# Side-chain swaps in a minibinder for a bacterial diphosphokinase

The starting design is a 93-residue minibinder that lays its second and third helices across its target, 2-amino-4-hydroxy-6-hydroxymethyldihydropteridine diphosphokinase from Gammaproteobacteria.

Target: MSLIPVYLGLGSNVERERHLHAGLDALAAFLHDLRCSPVFESEPVGIKSGPFFNLVVSARTDLPLAELSLRLKHIEADNGRYAPERKGLPLDIDVLFYGDLVGDFDGLVLPRARGE

Starting design: MSILEFFAENIALLELIVEESGSEEAARRELRRQARLLRRFYGLDVDIEAAVDAILRLYRESPGRPFVDMDGEVKFYDSLEEALRAYEEYYGR

Modelled complex:
């Protein structure tokens, strides 16, 4: 079974440390060779939201892109990303690179810049 | 989107690649790989080695240093005010 290198971007602007930690724990449960960047702070465009914490992880996966994407969406949901009463973005996870894929895969555009 | 803008907008990715690669040669190898994917996806007319050199300069000199990408020719500035002025001079026409 061939493992595919991936890079994922994680971001949060509410309860940032808790949600990033939860995201990393969830990723570590199924991704291989998980490595994590330091946390970086970015300023939001508007003055009414707090700044984001962002980090990137590298890992290897045996999951097809569609299955990986589904797992990431479940992790976001578990952190309240889609709750009607949410404040800001509790946890946002994007696939930045998946092996050498280039293009649009059912709306998932690769390669992808984090946060923009 | 330029290749340098991609990494400037995601300094965490750049930091991870450089720090986890273990050597400048390994970091350059991965940056070349990603730069080629970006060039292909965005249809850019840029030299990959020049792009990788600019990316590594971004990393070395300070993440977040102001820059302007002038159709693949990247210039760094000492302040946001200088970068904005250069941007307006180049693209304001």

Helix 2 rests on the target's strands around Tyr7 and Val56, helix 3 runs from there past Phe97 to Val102 and Pro111, and helix 1 reaches Arg112 and Ala113. Every structure and binding effect here is predicted by computation, not measured. Each variant is compared with the parent sequence, the best design up to that point, and all swaps are in the binder.

## Phe6Glu

Phe6Glu brings a large predicted loss. The ring packs against the target's Phe97, Arg112 and Ala113, whereas the glutamate variant has no reliable placement. A charge probably cannot replace that nonpolar cover.

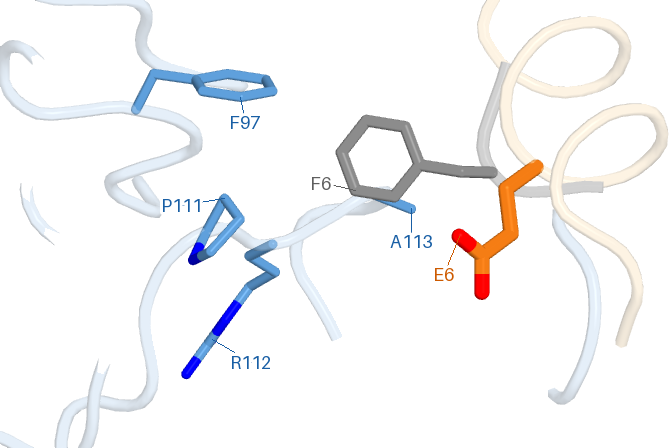
Phe6Glu beside target Phe97, Pro111, Arg112 and Ala113, with the old side chain gray, the new one orange and the target's residues blue. The close-ups each come from a single predicted structure, whose polar contacts are dashed; the text counts only contacts that most of the models share.

## Pro63Lys and Phe67Trp

This pair comes out ahead in the prediction and is carried forward. Neither original residue holds a steady contact, nor does Lys63, but Trp67 grazes target Val45 and the binder shifts. So light a touch hardly explains the gain, which neither swap can claim alone.

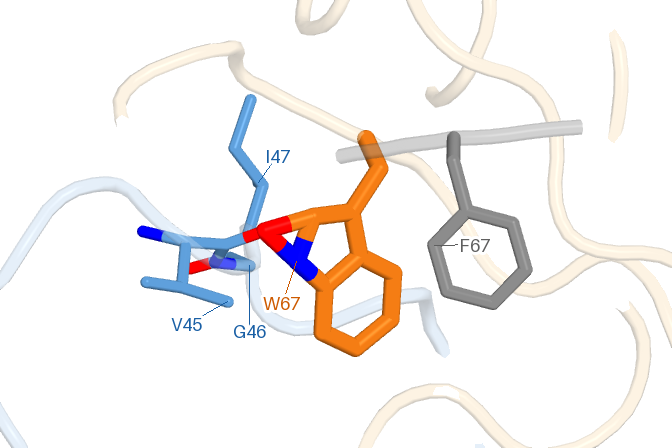
Phe67Trp near target Val45, Gly46 and Ile47, with the old binder superposed on the new pose.

## Ala12Met

Ala12Met leaves predicted affinity about level and is not kept. Alanine touches target Val56, and methionine extends to Asn54 and Leu55 as well. There seems to be room here, but little reward for filling it.

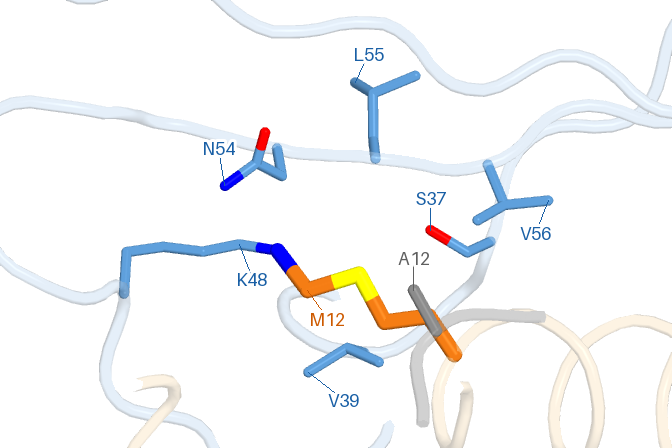
Ala12Met among target Ser37, Val39, Lys48, Asn54, Leu55 and Val56.

## Leu13Glu and Leu16Ile

With Leu13Glu and Leu16Ile, predicted affinity decreases sharply. Glu13 puts a charge against target Tyr7, Val56 and Phe97, where leucine offered hydrocarbon to the first two. Ile16 loses leucine's contacts with target Tyr7, Arg35 and Ser58. Either change could be responsible.

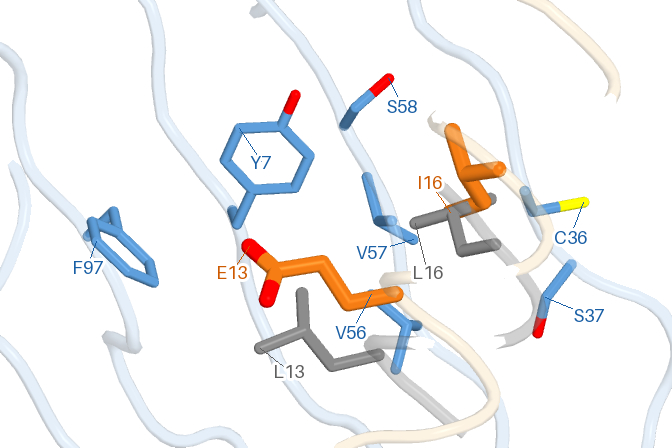
Leu13Glu and Leu16Ile against target Tyr7, Cys36, Ser37, Val56, Val57, Ser58 and Phe97.

## Asn10Ala and Arg33Thr

These swaps are predicted to impair binding severely, and no dependable pose remains. Asn10 only brushes the target, while Arg33 hydrogen-bonds to the target's Gly99 backbone and forms a salt bridge with Asp100. Short, neutral threonine is the likelier culprit, though Asn10 may also shape its loop.

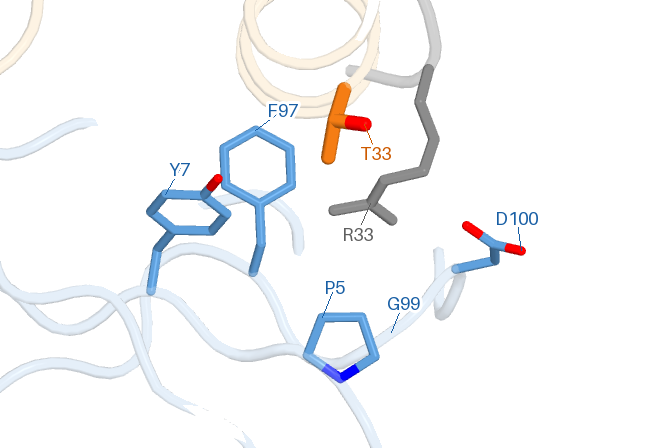
Arg33Thr near target Pro5, Tyr7, Phe97, Gly99 and Asp100, with the variant superposed on the earlier pose.

## Leu16Met

Leu16Met falls far behind in the prediction. Leucine nestles among target Tyr7, Arg35 to Ser37 and Val56 to Ser58. Methionine loses Tyr7 and Val57, and the binder's Ala12 and Phe41 each give up a contact. This site appears to need leucine's shape as well as its hydrophobicity.

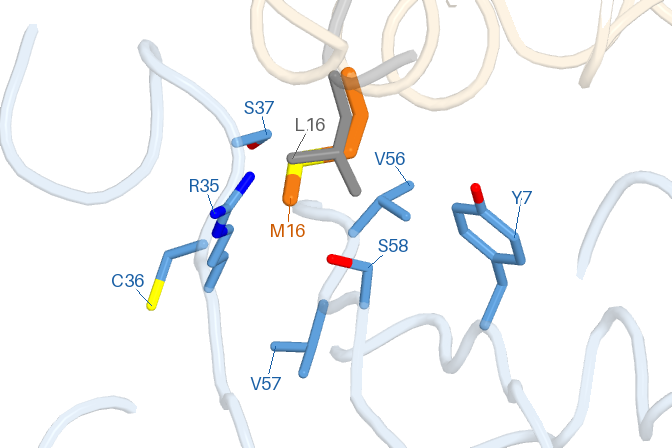
Leu16Met amid target Tyr7, Arg35, Cys36, Ser37, Val56, Val57 and Ser58.

## Phe41Leu

Phe41Leu gives a predicted gain and joins the parent sequence. Leucine keeps the ring's partners, target Val102, Val109, Leu110 and Pro111, while the binder's Leu37 now reaches Pro111 too. The smaller side chain may let helix 3 settle closer.

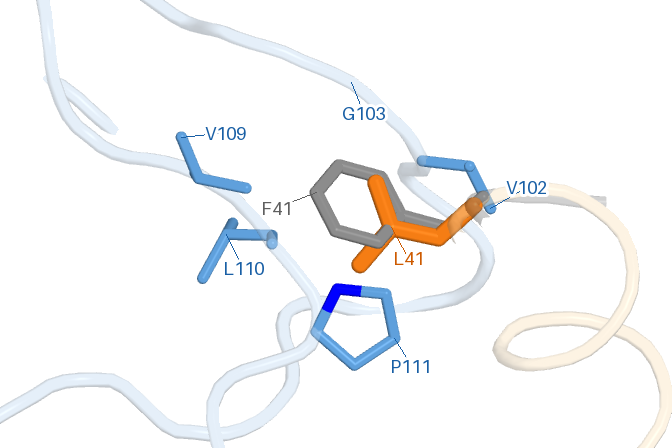
Phe41Leu against target Val102, Gly103, Val109, Leu110 and Pro111.

## Leu13Lys and Leu80Ala

This combination is predicted to be very harmful. Position 80 has no steady contact before or after. Lys13 lies against target Tyr7, Val56 and Phe97, and neighboring helix 2 residues lose their packing, although binder Glu20 gains a salt bridge to target Arg35. As with glutamate, a charge on this nonpolar patch is the probable cost.

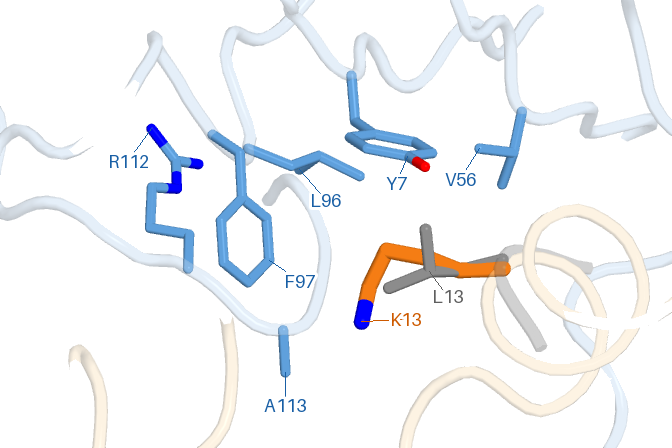
Leu13Lys near target Tyr7, Val56, Leu96, Phe97, Arg112 and Ala113.

## Glu9Gln and Gln34Met

Predicted affinity increases with Glu9Gln and Gln34Met, and both are retained. Position 9 skims target Ala113 and Arg114 either way. Gln34 packs on target Phe97, and methionine adds Tyr7, though binder Leu41 lets go of target Leu110. A flexible nonpolar chain suits those rings, but its share of the gain is not isolated.

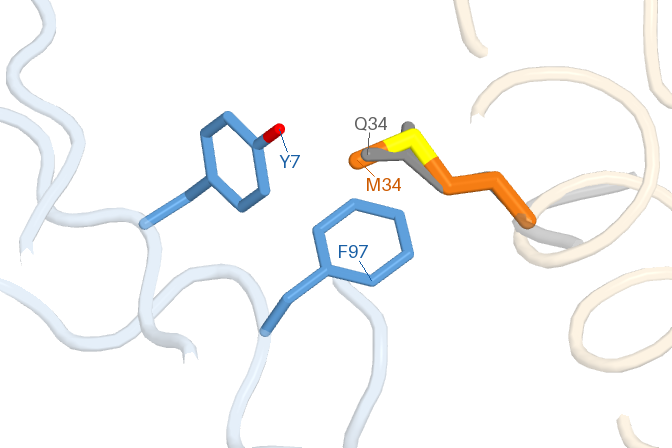
Gln34Met beside target Tyr7 and Phe97.

## Leu37Gln and Leu80Phe

The result of these swaps is a predicted loss. Gln37 keeps leucine's contacts with target Phe97, Asp100, Val102 and Pro111 and adds hydrogen bonds to the Gly99 and Leu101 backbone. The binder shifts, however, and Phe80 lacks the packing Leu80 now has on target Pro44 and Ile47. The new bonds may not repay burying an amide.

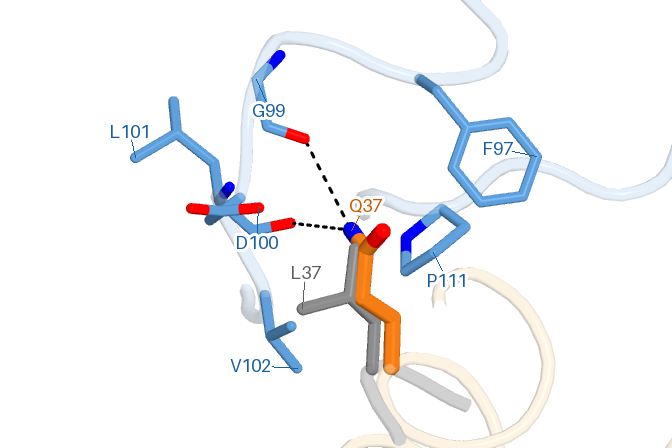
Leu37Gln among target Phe97, Gly99, Asp100, Leu101, Val102 and Pro111.

## Asp69Glu

Asp69Glu is predicted to be harmless but no improvement, so the parent sequence stands. Aspartate touches target Gly50 and forms a salt bridge with Arg114, and glutamate holds neither. The bridge seems dispensable, perhaps offset by added helix 2 packing.

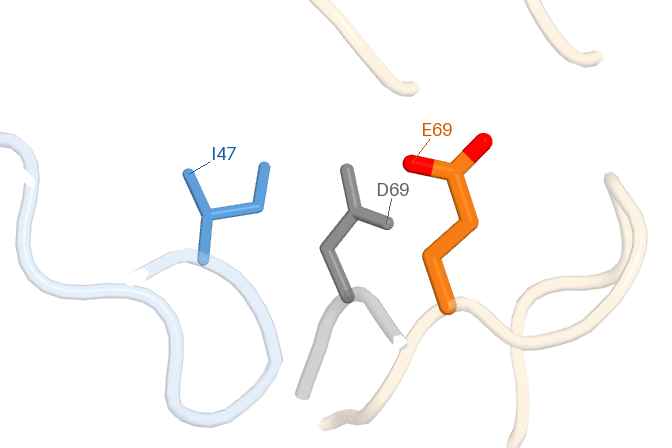
Asp69Glu and target Ile47, with the old binder superposed on the new pose.

## Ala12Tyr and Leu80Phe

This variant comes out about even in the prediction and is set aside. Tyr12 trades alanine's current contact, target Val39, for glancing ones with Ser37, Asn54 and Val56. Phe80 here preserves the packing on target Pro44 and Ile47, which points to Leu37Gln as the likelier cause of the earlier loss.

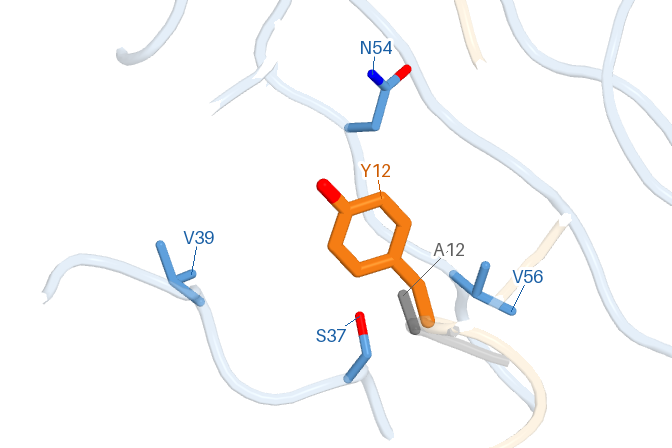
Ala12Tyr near target Ser37, Val39, Asn54 and Val56.

## Gln9Ile and Arg33Glu

Together these are predicted to impair binding. Ile9 packs on target Ala113, which glutamine only skims, but binder Asn10 loses its hydrogen bond to that residue's backbone. Glu33 forfeits arginine's bonds to target Gly99 and Asp100, and would tend to repel the aspartate. Again suspicion falls on removing Arg33.

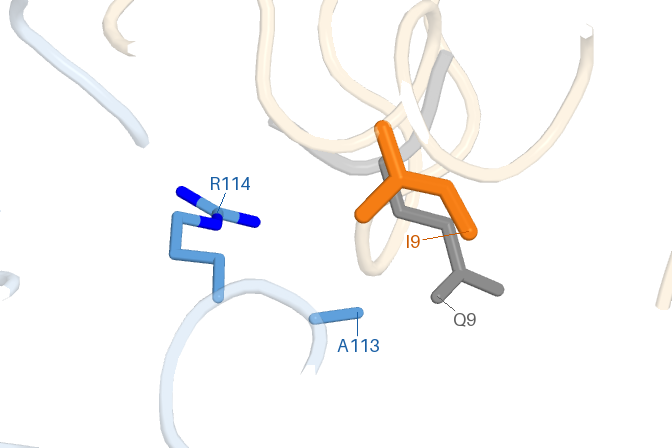
Gln9Ile beside target Ala113 and Arg114.

## Val68Ser and Leu84Glu

Predicted affinity holds roughly steady with this pair, which is not adopted. Ser68 drops valine's faint contact with target Lys48. Position 84 leaves target Ile47 and, as glutamate, hydrogen-bonds to the target's Glu17 backbone in a shifted pose. This flank appears able to exchange one set of contacts for another.

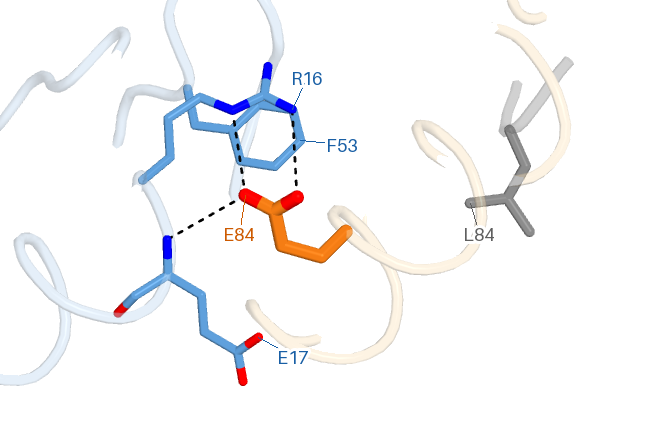
Leu84Glu near target Arg16, Glu17 and Phe53, with the old binder superposed on the new pose.

## Gln9Asn and Arg40Asn

These swaps bring no real predicted change and are left out. Asn9 still grazes target Ala113 and Arg114, and Asn40 still packs on target Val102, so side-chain length seems to matter little at either position.

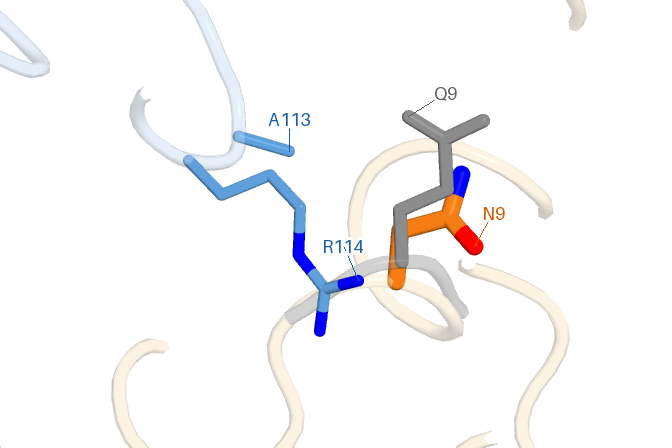
Gln9Asn beside target Ala113 and Arg114.

## Ala12Gly and Leu13Ile

Ala12Gly with Leu13Ile comes out behind in the prediction. Gly12 loses the packing on target Val39. Ile13 adds target Leu96 and Phe97 to leucine's Tyr7 and Val56, yet the binder shifts. Glycine and β-branched isoleucine both favor helices less than the residues they replace, so helix 2 may suffer.

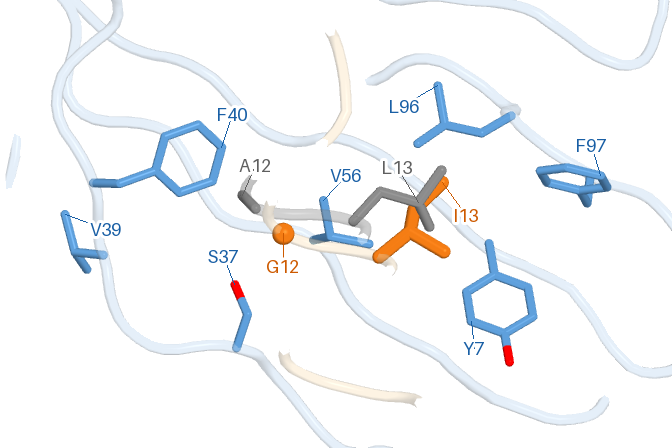
Ala12Gly and Leu13Ile near target Tyr7, Ser37, Val39, Phe40, Val56, Leu96 and Phe97.

## Arg40Glu

Arg40Glu is predicted to be neutral and is not kept. Both side chains pack on target Val102, presumably through their methylene groups, so the charge seems unimportant.

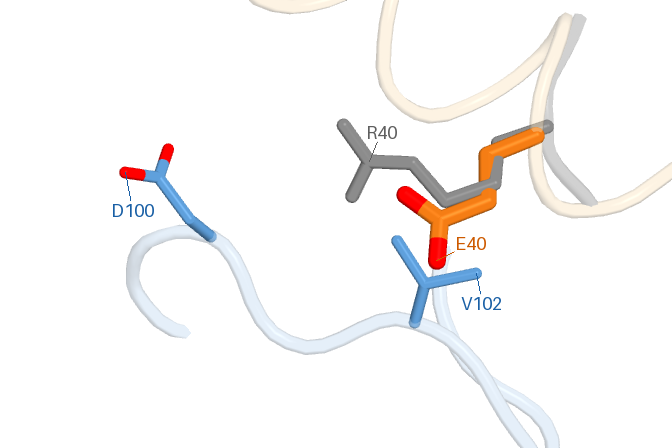
Arg40Glu beside target Asp100 and Val102.

## The final design and what the target favors

The best design carries Glu9Gln, Gln34Met, Phe41Leu, Pro63Lys and Phe67Trp. It comes out far ahead of the start in the prediction, with a confidently modelled interface in which Trp67 now packs on target Lys48 and Ser49.

Final design: MSILEFFAQNIALLELIVEESGSEEAARRELRRMARLLRRLYGLDVDIEAAVDAILRLYRESKGRPWVDMDGEVKFYDSLEEALRAYEEYYGR

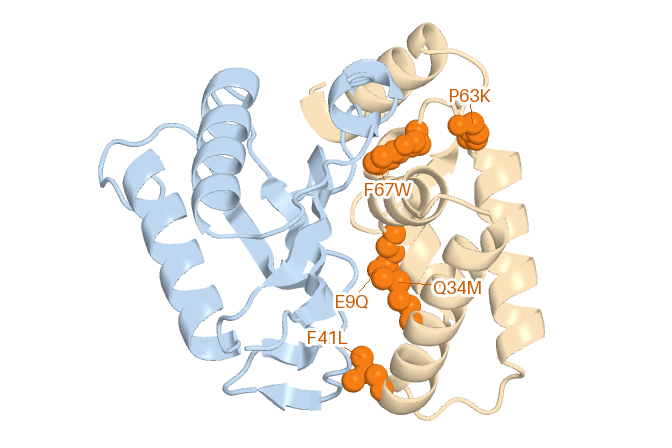
The final complex, with the target pale blue, the binder pale orange and the side chains that differ from the start as orange spheres.

The predictions favor a nonpolar core of well-fitted side chains. Single swaps support the binder's Phe6 over target Phe97 and Ala113, Leu16 between target Tyr7 and Cys36, and leucine rather than phenylalanine at binder position 41, against target Val102 and Pro111. Paired swaps suggest keeping binder Leu13 and Leu37, placing Met34 against the target's Tyr7 and Phe97, and retaining Arg33 opposite target Asp100.

Binder positions 9, 40 and 69 look tolerant, and position 12 accepts larger residues without benefit. The changes to avoid are a charge at binder position 6 or 13, a reshaped side chain at 16, loss of the arginine at 33 and, more tentatively, glycine at 12 or a polar group at 37.